# Fitting a minibinder to peptidyl-tRNA hydrolase

The binder covers a mostly helical surface of peptidyl-tRNA hydrolase, where a hydrophobic patch is bordered by asparagines, glutamates and a lysine. All structures and outcomes described here are a model's predictions, plausible but untested by experiment.

Target sequence: MVLVVRSDIPMGKGKTASQCAHAAVECYRQAVDNKKYQQLYETWLLQGQPKIVLRVADEEHLMSLARNARNAGLIIAIIKDAGRTQLVPGTVSALGIGPGPKEIIDELTNNLRLL

Starting binder, 81 residues: NIAEENLEKLVNAVENSSKRRRKFVKKGGKKAMSKIKKATLKTLKKKGIDLSDPEGIFKGYLVLREILDEAVRKYEEAAAQ

Structure prediction before any mutation:
């Protein structure tokens, strides 16, 4: 599972952590709701639920990655901020990808830096 | 046709994951990509890979990537000589 945040928006550490947690929970919820993903999420659970947090430059890059991940058959979760911080309400703040095949997720995200 | 639609999605995902692939596709255009897609469909049929579910799509991604990257490697080798 990969979690992606934008580096161009002013989120504090606590908000960033909560948005990443939201993305992870939504990805898992979608995986559990679809029988065809059962082996993938069970394997991910047995491995200790590995998560990597990455960053992208802006919303355009985040949404482009989301489209590519969706087109590759991966679960995605787009997380919007409720506007309770300095962000505009409905601002896209985070993206979750997976759980899914490590090789495919790595290829889609290998140019991104760690948060 | 669901298989063709999902193949087109895979082409977009595989192409957009690398600048090398995007460069090759830009230069080769529709003709080069038509050959890549036909070769991919032939291999998917031979291996019994069905693009209707996530496992089939993931296998299809890897098949398409291999065929496209071989074409990219040949193109780059020719250009370096």
């Amino acid at each position: 599972m990969v979690l992606v945040v934008r580096s161009d928006i002013p989120m504090g550490k606590g908000k960033t952590a909560s948005q990443c947690a939201h993305a992870a929970v939504e990805c898992y919820r979608q995986a559990v709701d679809n029988k065809k993903y059962q082996q993938l999420y069970e394997t991910w659970l047995l491995q200790g639920q590995p998560k990597i947090v990455l960053r992208v430059a802006d919303e355009e890059h985040l949404m482009s990655l989301a489209r590519n991940a969706r087109n590759a058959g991966l679960i995605i979760a787009i997380i919007k901020d409720a506007g309770r911080t300095q962000l505009v309400p409905g601002t896209v703040s985070a993206l979750g990808i997976g759980p899914g095949p490590k090789e495919i997720i790595d290829e889609l995200t290998n140019n991104l830096r760690l948060l | 046709n669901i298989a063709e639609e999902n193949l087109e999605k895979l082409v977009n995902a595989v192409e957009n994951s690398s600048k090398r692939r995007r460069k090759f596709v830009k230069k080769g255009g529709k003709k080069a990509m038509s050959k890549i897609k036909k070769a991919t469909l032939k291999t998917l049929k031979k291996k019994g890979i069905d693009l209707s579910d996530p496992e089939g799509i993931f296998k299809g991604y890897l098949v398409l990537r291999e065929i496209l990257d071989e074409a990219v490697r040949k193109y780059e080798e020719a250009a370096a000589q």

At the outset, binder Phe58 on helix 4 rests on the patch, formed by target Leu40, Gly73, Leu74, Pro101 and Ile104. Binder Arg21, Tyr61 and Arg65 converge on target Glu107, while helix 1 lies against target Asn71 and Ala72. Each mutant is compared with the best design so far, called the parent sequence, and all mutations are in the binder.

## Mutant 1

How would you describe the impact of K9M, A13L, K37R and Y61K on binding?

Prediction: Strongly negative, most likely. No reliable bound arrangement emerges. In the parent, binder Tyr61 lies against target Ala72, Ile104 and Glu107, so replacing its ring with a charge may be costly, although the other mutations could share the blame.

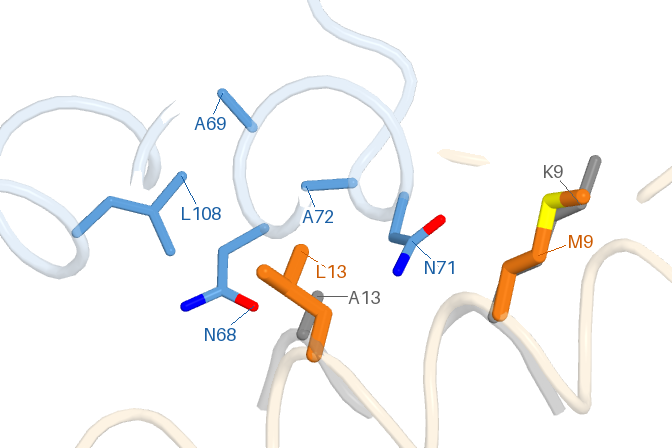
K9M and A13L overlaid on the parent's pose near target Asn71 and Ala72, with old side chains gray, new ones orange and target residues blue. In every panel, a dashed line is a polar contact in that particular model; the text counts only contacts that most of the models share.

## Mutant 2

What's the verdict on Y61F with R65K?

Prediction: Favourable, with better modelled binding. Binder Phe61 gives up tyrosine's hydrogen bond to target Glu107 but keeps its packing and adds target Leu108. Binder Lys65 touches target Glu107 without arginine's salt bridges. Better hydrophobic packing may outweigh those polar losses. This becomes the parent sequence.

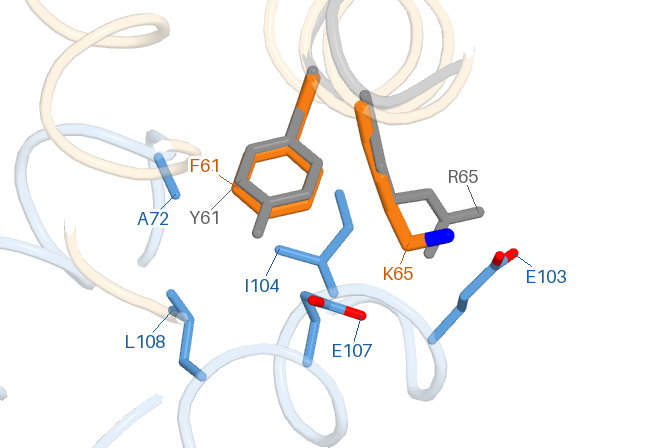
Y61F and R65K beside target Ala72, Glu103, Ile104, Glu107 and Leu108.

## Mutant 3

If the binder carried V14L, N16D, F58M and D69N, would its binding get stronger?

Prediction: Yes, it is expected to strengthen. The binder's flexible Met58 settles on the hydrophobic patch, trading target Leu74 for Tyr37. On helix 1, Leu14 reaches target Glu107 and Asp16 hydrogen-bonds to target Asn68, while binder Asn69 makes no lasting contact. The credit cannot be divided, and all four mutations join the parent sequence.

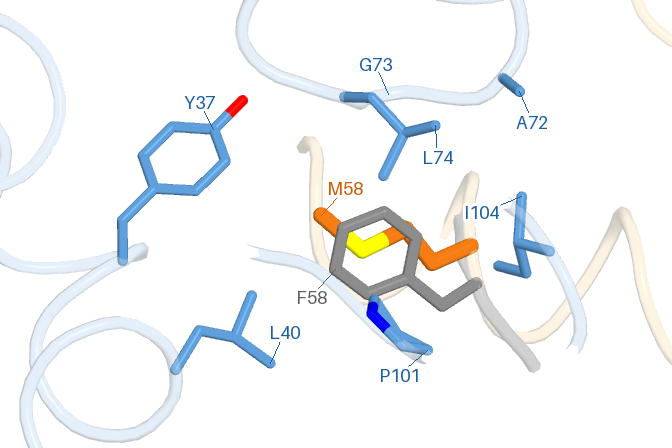
F58M among target Tyr37, Leu40, Pro101 and Ile104.

## Mutant 4

If K9M, D16N, R21F and I57R were made, would binding suffer?

Prediction: Yes, modelled binding suffers. Binder Arg57 gains a hydrogen bond to the backbone of target Asn71, but R21F removes a salt bridge to target Glu107, which also loses its hydrogen bond from binder Ser17. Depriving that carboxylate of partners plausibly outweighs the gain. The parent sequence stands.

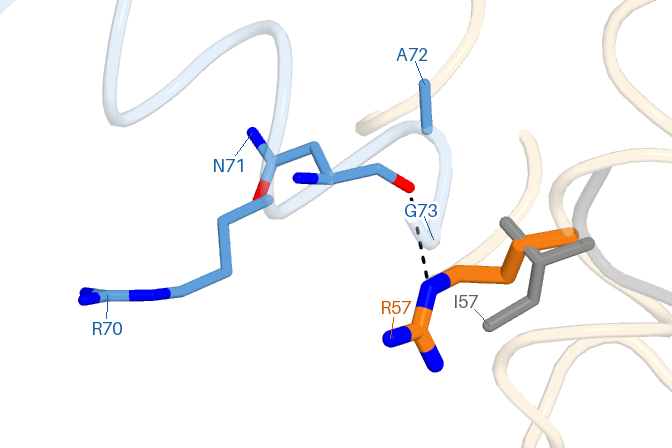
I57R beside target Asn71, Ala72 and Gly73.

## Mutant 5

How would you describe the impact of E55I and I57R?

Prediction: Positive, most likely. Where binder Glu55 has no stable contact, Ile55 leans on target Lys36 and Tyr37. Binder Arg57 keeps isoleucine's contacts with target Ala72 and Gly73 and bonds to the Asn71 backbone, this time with binder Arg21 intact. Both mutations enter the parent sequence.

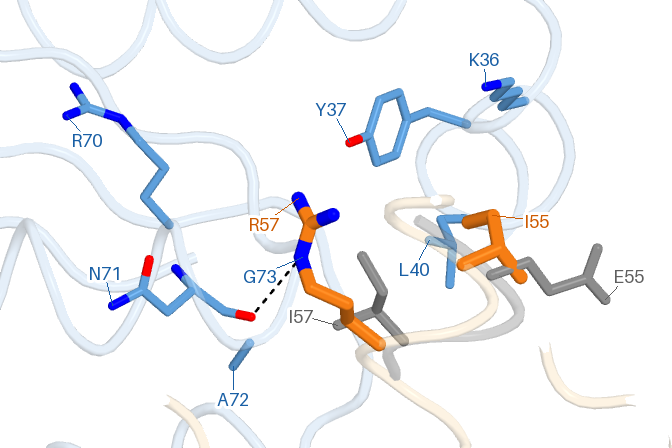
E55I and I57R with target Lys36, Tyr37, Asn71 and Gly73.

## Mutant 6

What's the verdict on F61M with K65L?

Prediction: Unfavourable, with weaker computed binding. Binder Met61 retains target Ala72 and Ile104 but misses Glu107 and Leu108, which the broader ring covers. The binder's Lys65 by now forms salt bridges with target Glu103 and Glu107, something leucine cannot do. Either loss could matter, and neither mutation is kept.

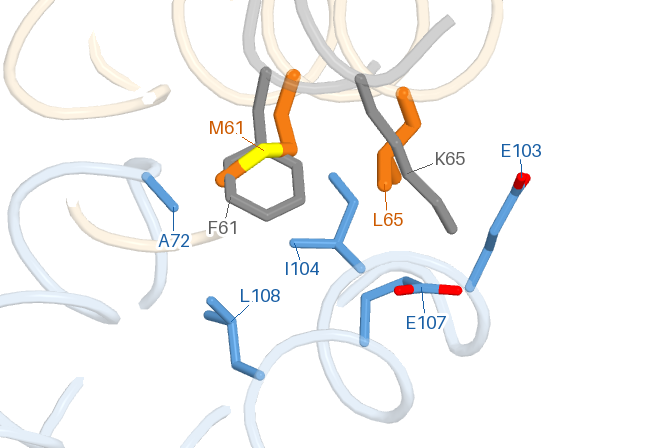
F61M and K65L near target Glu103, Ile104, Glu107 and Leu108.

## Mutant 7

If the binder carried S17Q and P54K, would it bind more strongly?

Prediction: No, binding is expected to weaken. Binder Gln17 reaches target Leu108 and Asn111 but abandons serine's hydrogen bond to Glu107. Binder Lys54 adds contact with target Tyr37, while binder Arg57 slips off target Gly73. The short serine may suit its site better, and the parent sequence stays.

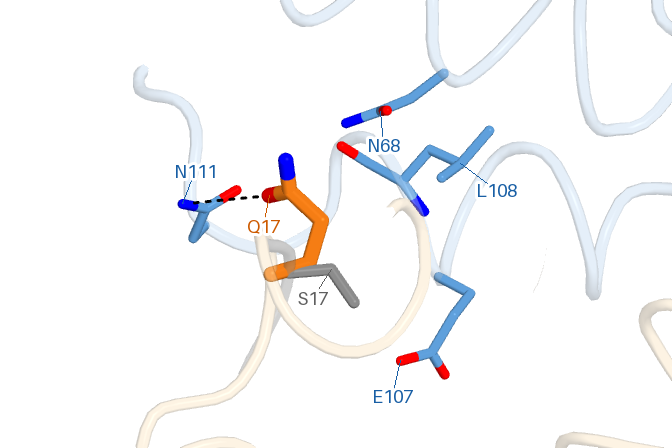
S17Q near target Glu107, Leu108 and Asn111.

## Mutant 8

If F61Y and L62V were made, would binding suffer?

Prediction: No, modelled binding holds steady. Binder Tyr61 loses target Leu108 but still covers Ala72, Ile104 and Glu107. Binder Val62, like leucine, meets target Glu103 and Ile104. These conservative swaps appear tolerated, but are not carried forward.

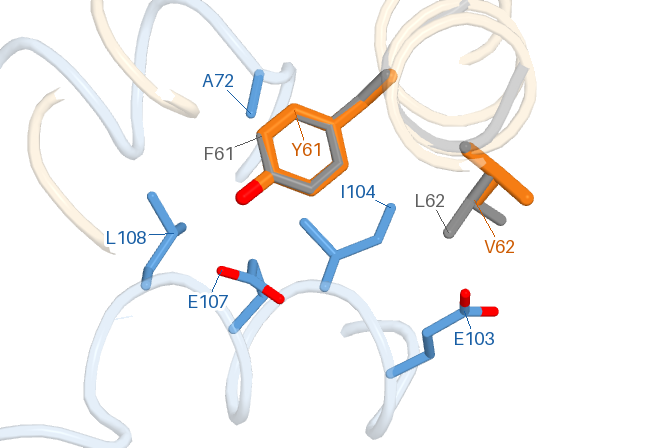
F61Y and L62V against target Ala72, Glu103, Ile104 and Glu107.

## Mutant 9

What impact would you expect from A13R and D16I?

Prediction: Negative, most likely. Binder Arg13 extends to target Leu108 and bonds to the Glu107 backbone, but nonpolar Ile16 cannot keep the binder's hydrogen bond to target Asn68. Binder positions 57, 61 and 62 also shed packing, suggesting that helix 4 is disturbed. The parent sequence is retained.

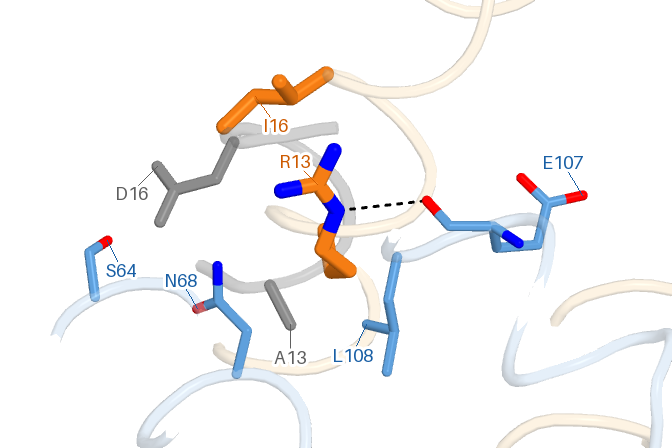
A13R and D16I near target Asn68, Glu107 and Leu108.

## Mutant 10

What's the verdict on K9T, D16R, I55W and R57A?

Prediction: Very unfavourable, with much weaker modelled binding. Binder Trp55 bonds to the backbone of target Lys36, but D16R and R57A remove the hydrogen bonds to target Asn68 and Asn71. Loosening this polar border may explain the drop. None of the mutations is kept.

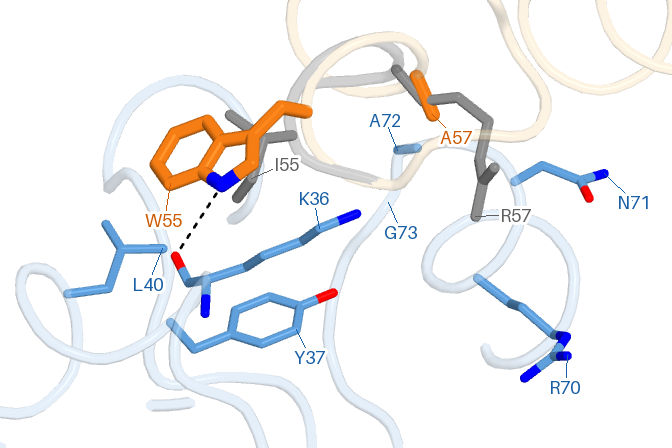
R57A and I55W with target Lys36, Leu40, Asn71 and Ala72.

## Mutant 11

If the binder carried I2L and L62V, would binding get stronger?

Prediction: No, it is expected to stay about the same. Binder position 2 has no persistent target contact either way, and Val62 again preserves the packing on target Glu103 and Ile104. A smaller aliphatic side chain seems sufficient there. The parent sequence is unchanged.

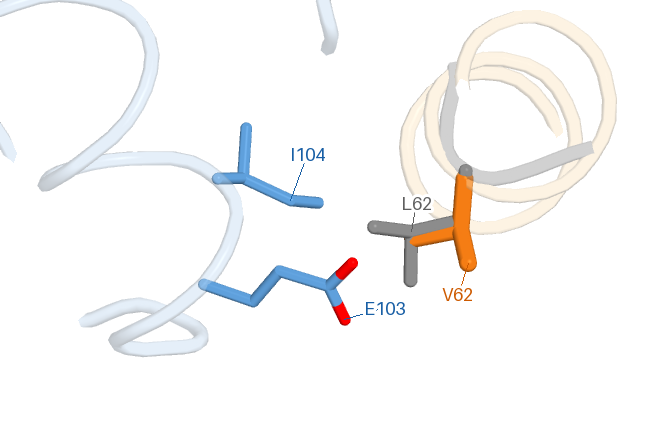
L62V beside target Glu103 and Ile104.

## Mutant 12

Would binding suffer under G28M, I55E, K65R and E66A?

Prediction: No, computed binding holds steady. Binder Arg65 maintains the salt bridges to target Glu103 and Glu107, and binder positions 28 and 66 stay out of regular contact. I55E forfeits packing on target Lys36 and Tyr37, so that packing is either dispensable or compensated here. The parent sequence remains.

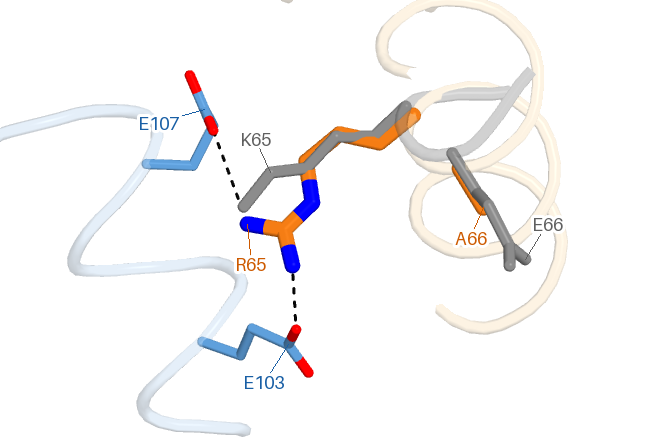
K65R and E66A near target Glu103 and Glu107.

## Mutant 13

How would you describe the impact of D16Y and M58V?

Prediction: Negative, most likely. Binder Val58 seems too short to span the patch, losing target Tyr37, Leu40 and Leu74. Binder Tyr16 packs more widely than aspartate but lacks its hydrogen bond to target Asn68. Both mutations are left behind.

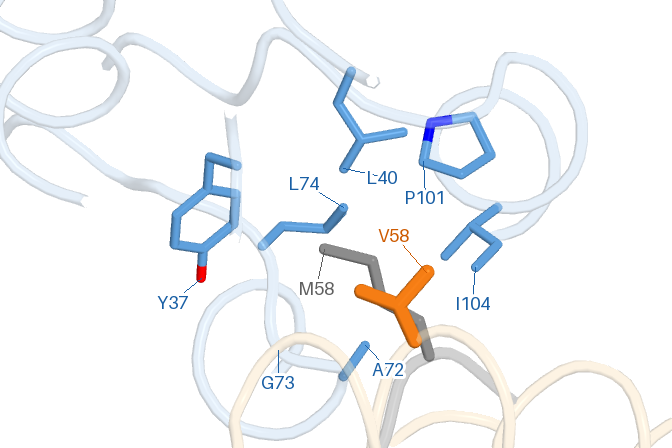
M58V among target Tyr37, Leu40, Leu74 and Ile104.

## Mutant 14

What's the verdict on L10P with L62Y?

Prediction: Very unfavourable, with far weaker computed binding. Binder Pro10 loses leucine's contact with target Ala72 and, lacking a backbone NH, may distort helix 1. The binder's bulky Tyr62 leaves target Ile104, and its Arg57 releases the backbone of target Asn71. The parent sequence stands.

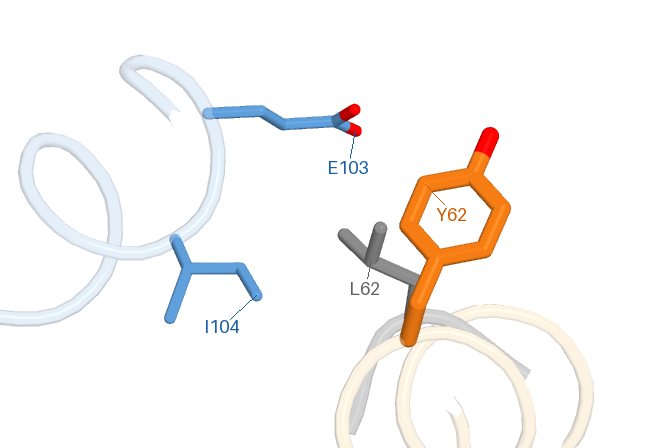
L62Y beside target Glu103 and Ile104.

## Mutant 15

With M58E and K65E, would the binder hold its target more tightly?

Prediction: No, binding is expected to weaken sharply. The mutant finds no convincing placement, so the explanation rests on chemistry. Binder Glu58 would bring a charge into the hydrophobic patch, and binder Glu65 would repel target Glu103 and Glu107, which lysine attracts. Neither is kept.

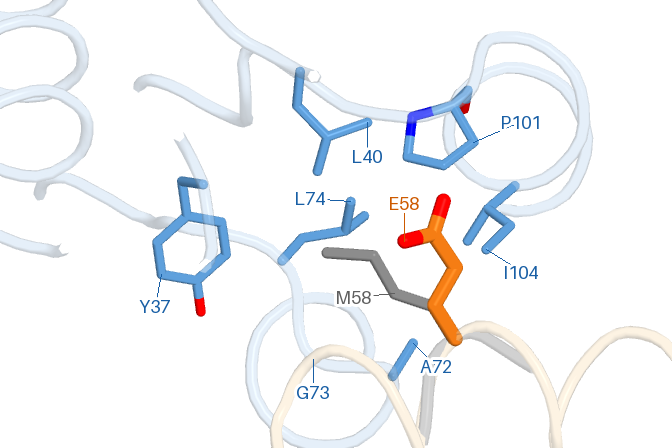
M58E overlaid on the parent's pose among target Leu40, Leu74, Pro101 and Ile104.

## Mutant 16

If A13T, P54W, M58V and L62K were made, would binding suffer?

Prediction: Yes, modelled binding suffers badly. Binder Val58 retains only target Ile104, and binder Lys62 merely grazes target Glu103. Binder Trp54 gains hydrogen bonds to target Tyr37 and Gly73, but the binder's bonds to target Asn68 and Asn71 disappear. New contacts at the edge apparently cannot rescue the centre. The parent sequence stays.

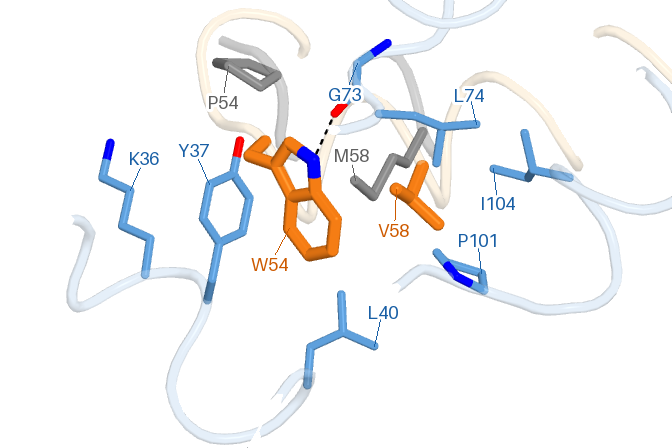
M58V and P54W with target Tyr37, Gly73 and Ile104.

## Mutant 17

How would you rate the impact of L10G, A13F, D16K and R57L?

Prediction: Strongly negative, most likely. Binder Phe13 spreads across target Asn68, Glu107 and Leu108, but D16K and R57L sacrifice the hydrogen bonds to target Asn68 and Asn71. Binder Gly10 loses target Ala72 and may also destabilize its helix. Nothing is carried forward.

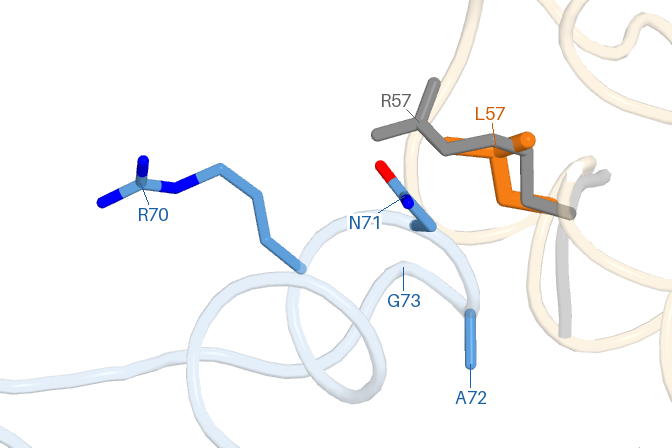
R57L beside target Asn71, Ala72 and Gly73.

## Mutant 18

What's the verdict on K9N, L14R, R57S and K65Y?

Prediction: Very unfavourable, with much weaker modelled binding. Binder Arg14 gains a salt bridge to target Glu107, but binder Tyr65 offers a hydrogen bond in place of lysine's charge pairing. The binder's shorter Asn9 and Ser57 scarcely reach target Asn71, and its Asp16 and Ser17 lose their hydrogen bonds. These losses probably add up, and the parent sequence is retained.

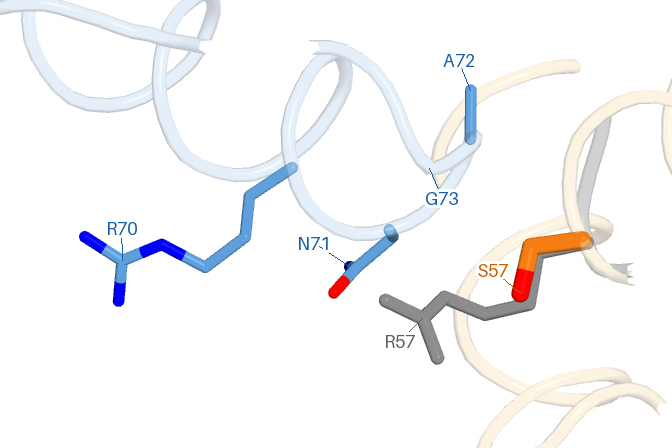
R57S near target Asn71, Ala72 and Gly73.

## Mutant 19

If the binder carried S17Y and M58V, would binding get stronger?

Prediction: No, it is expected to weaken instead. Binder Tyr17 hydrogen-bonds to target Asn68 in place of Glu107, and binder Val58 again falls short of target Tyr37, Leu40 and Leu74. Every mutant with M58V fares worse, which implicates the lost reach without isolating it. Neither mutation is kept.

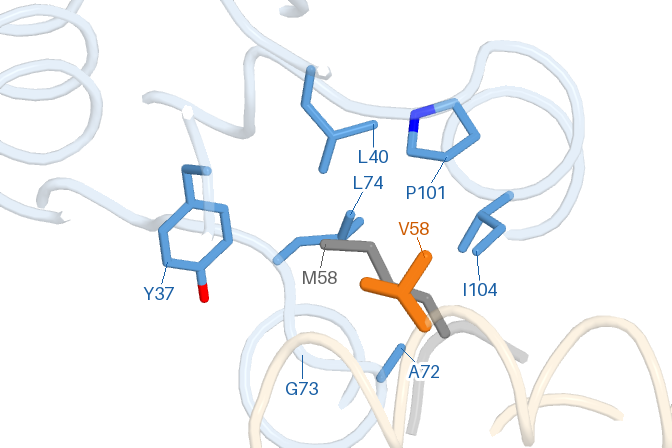
M58V with target Tyr37, Leu40, Leu74 and Pro101.

## What the target wants

The best design overall is mutant 5, which carries V14L, N16D, E55I, I57R, F58M, Y61F, R65K and D69N. It is predicted to bind far better than the starting binder, with a confidently modelled interface.

Final binder: NIAEENLEKLVNALEDSSKRRRKFVKKGGKKAMSKIKKATLKTLKKKGIDLSDPIGRMKGFLVLKEILNEAVRKYEEAAAQ

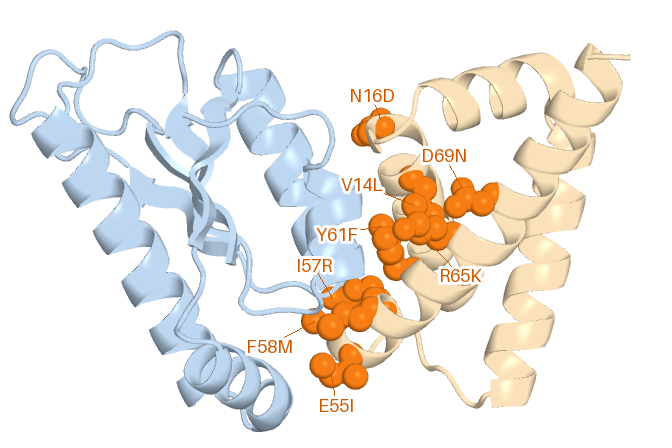
The final complex, with the target pale blue, the binder pale orange and side chains that differ from the start as orange spheres.

Because mutations always come in groups here, the preferences of single positions are inferences. On binder helix 4, the predictions favour a long hydrophobic side chain such as methionine at 58 to span the patch, an aromatic ring at 61 over target Ala72 and Ile104, and leucine or valine at 62. Binder position 55 appears more forgiving.

Around that centre, they favour polar partners matched to the target. Lysine or arginine at binder position 65 pairs with target Glu103 and Glu107, and binder Arg21 and Ser17 also engage the latter. Binder Arg57 reaches the backbone of target Asn71, while binder Asp16 bonds to target Asn68.

The predictions argue against acidic residues at binder positions 58 and 65, shorter side chains at 57 and 58, tyrosine or lysine at 62, and proline or glycine at 10. They also discourage larger side chains that win peripheral contacts at the expense of the central packing and the hydrogen bonds around it.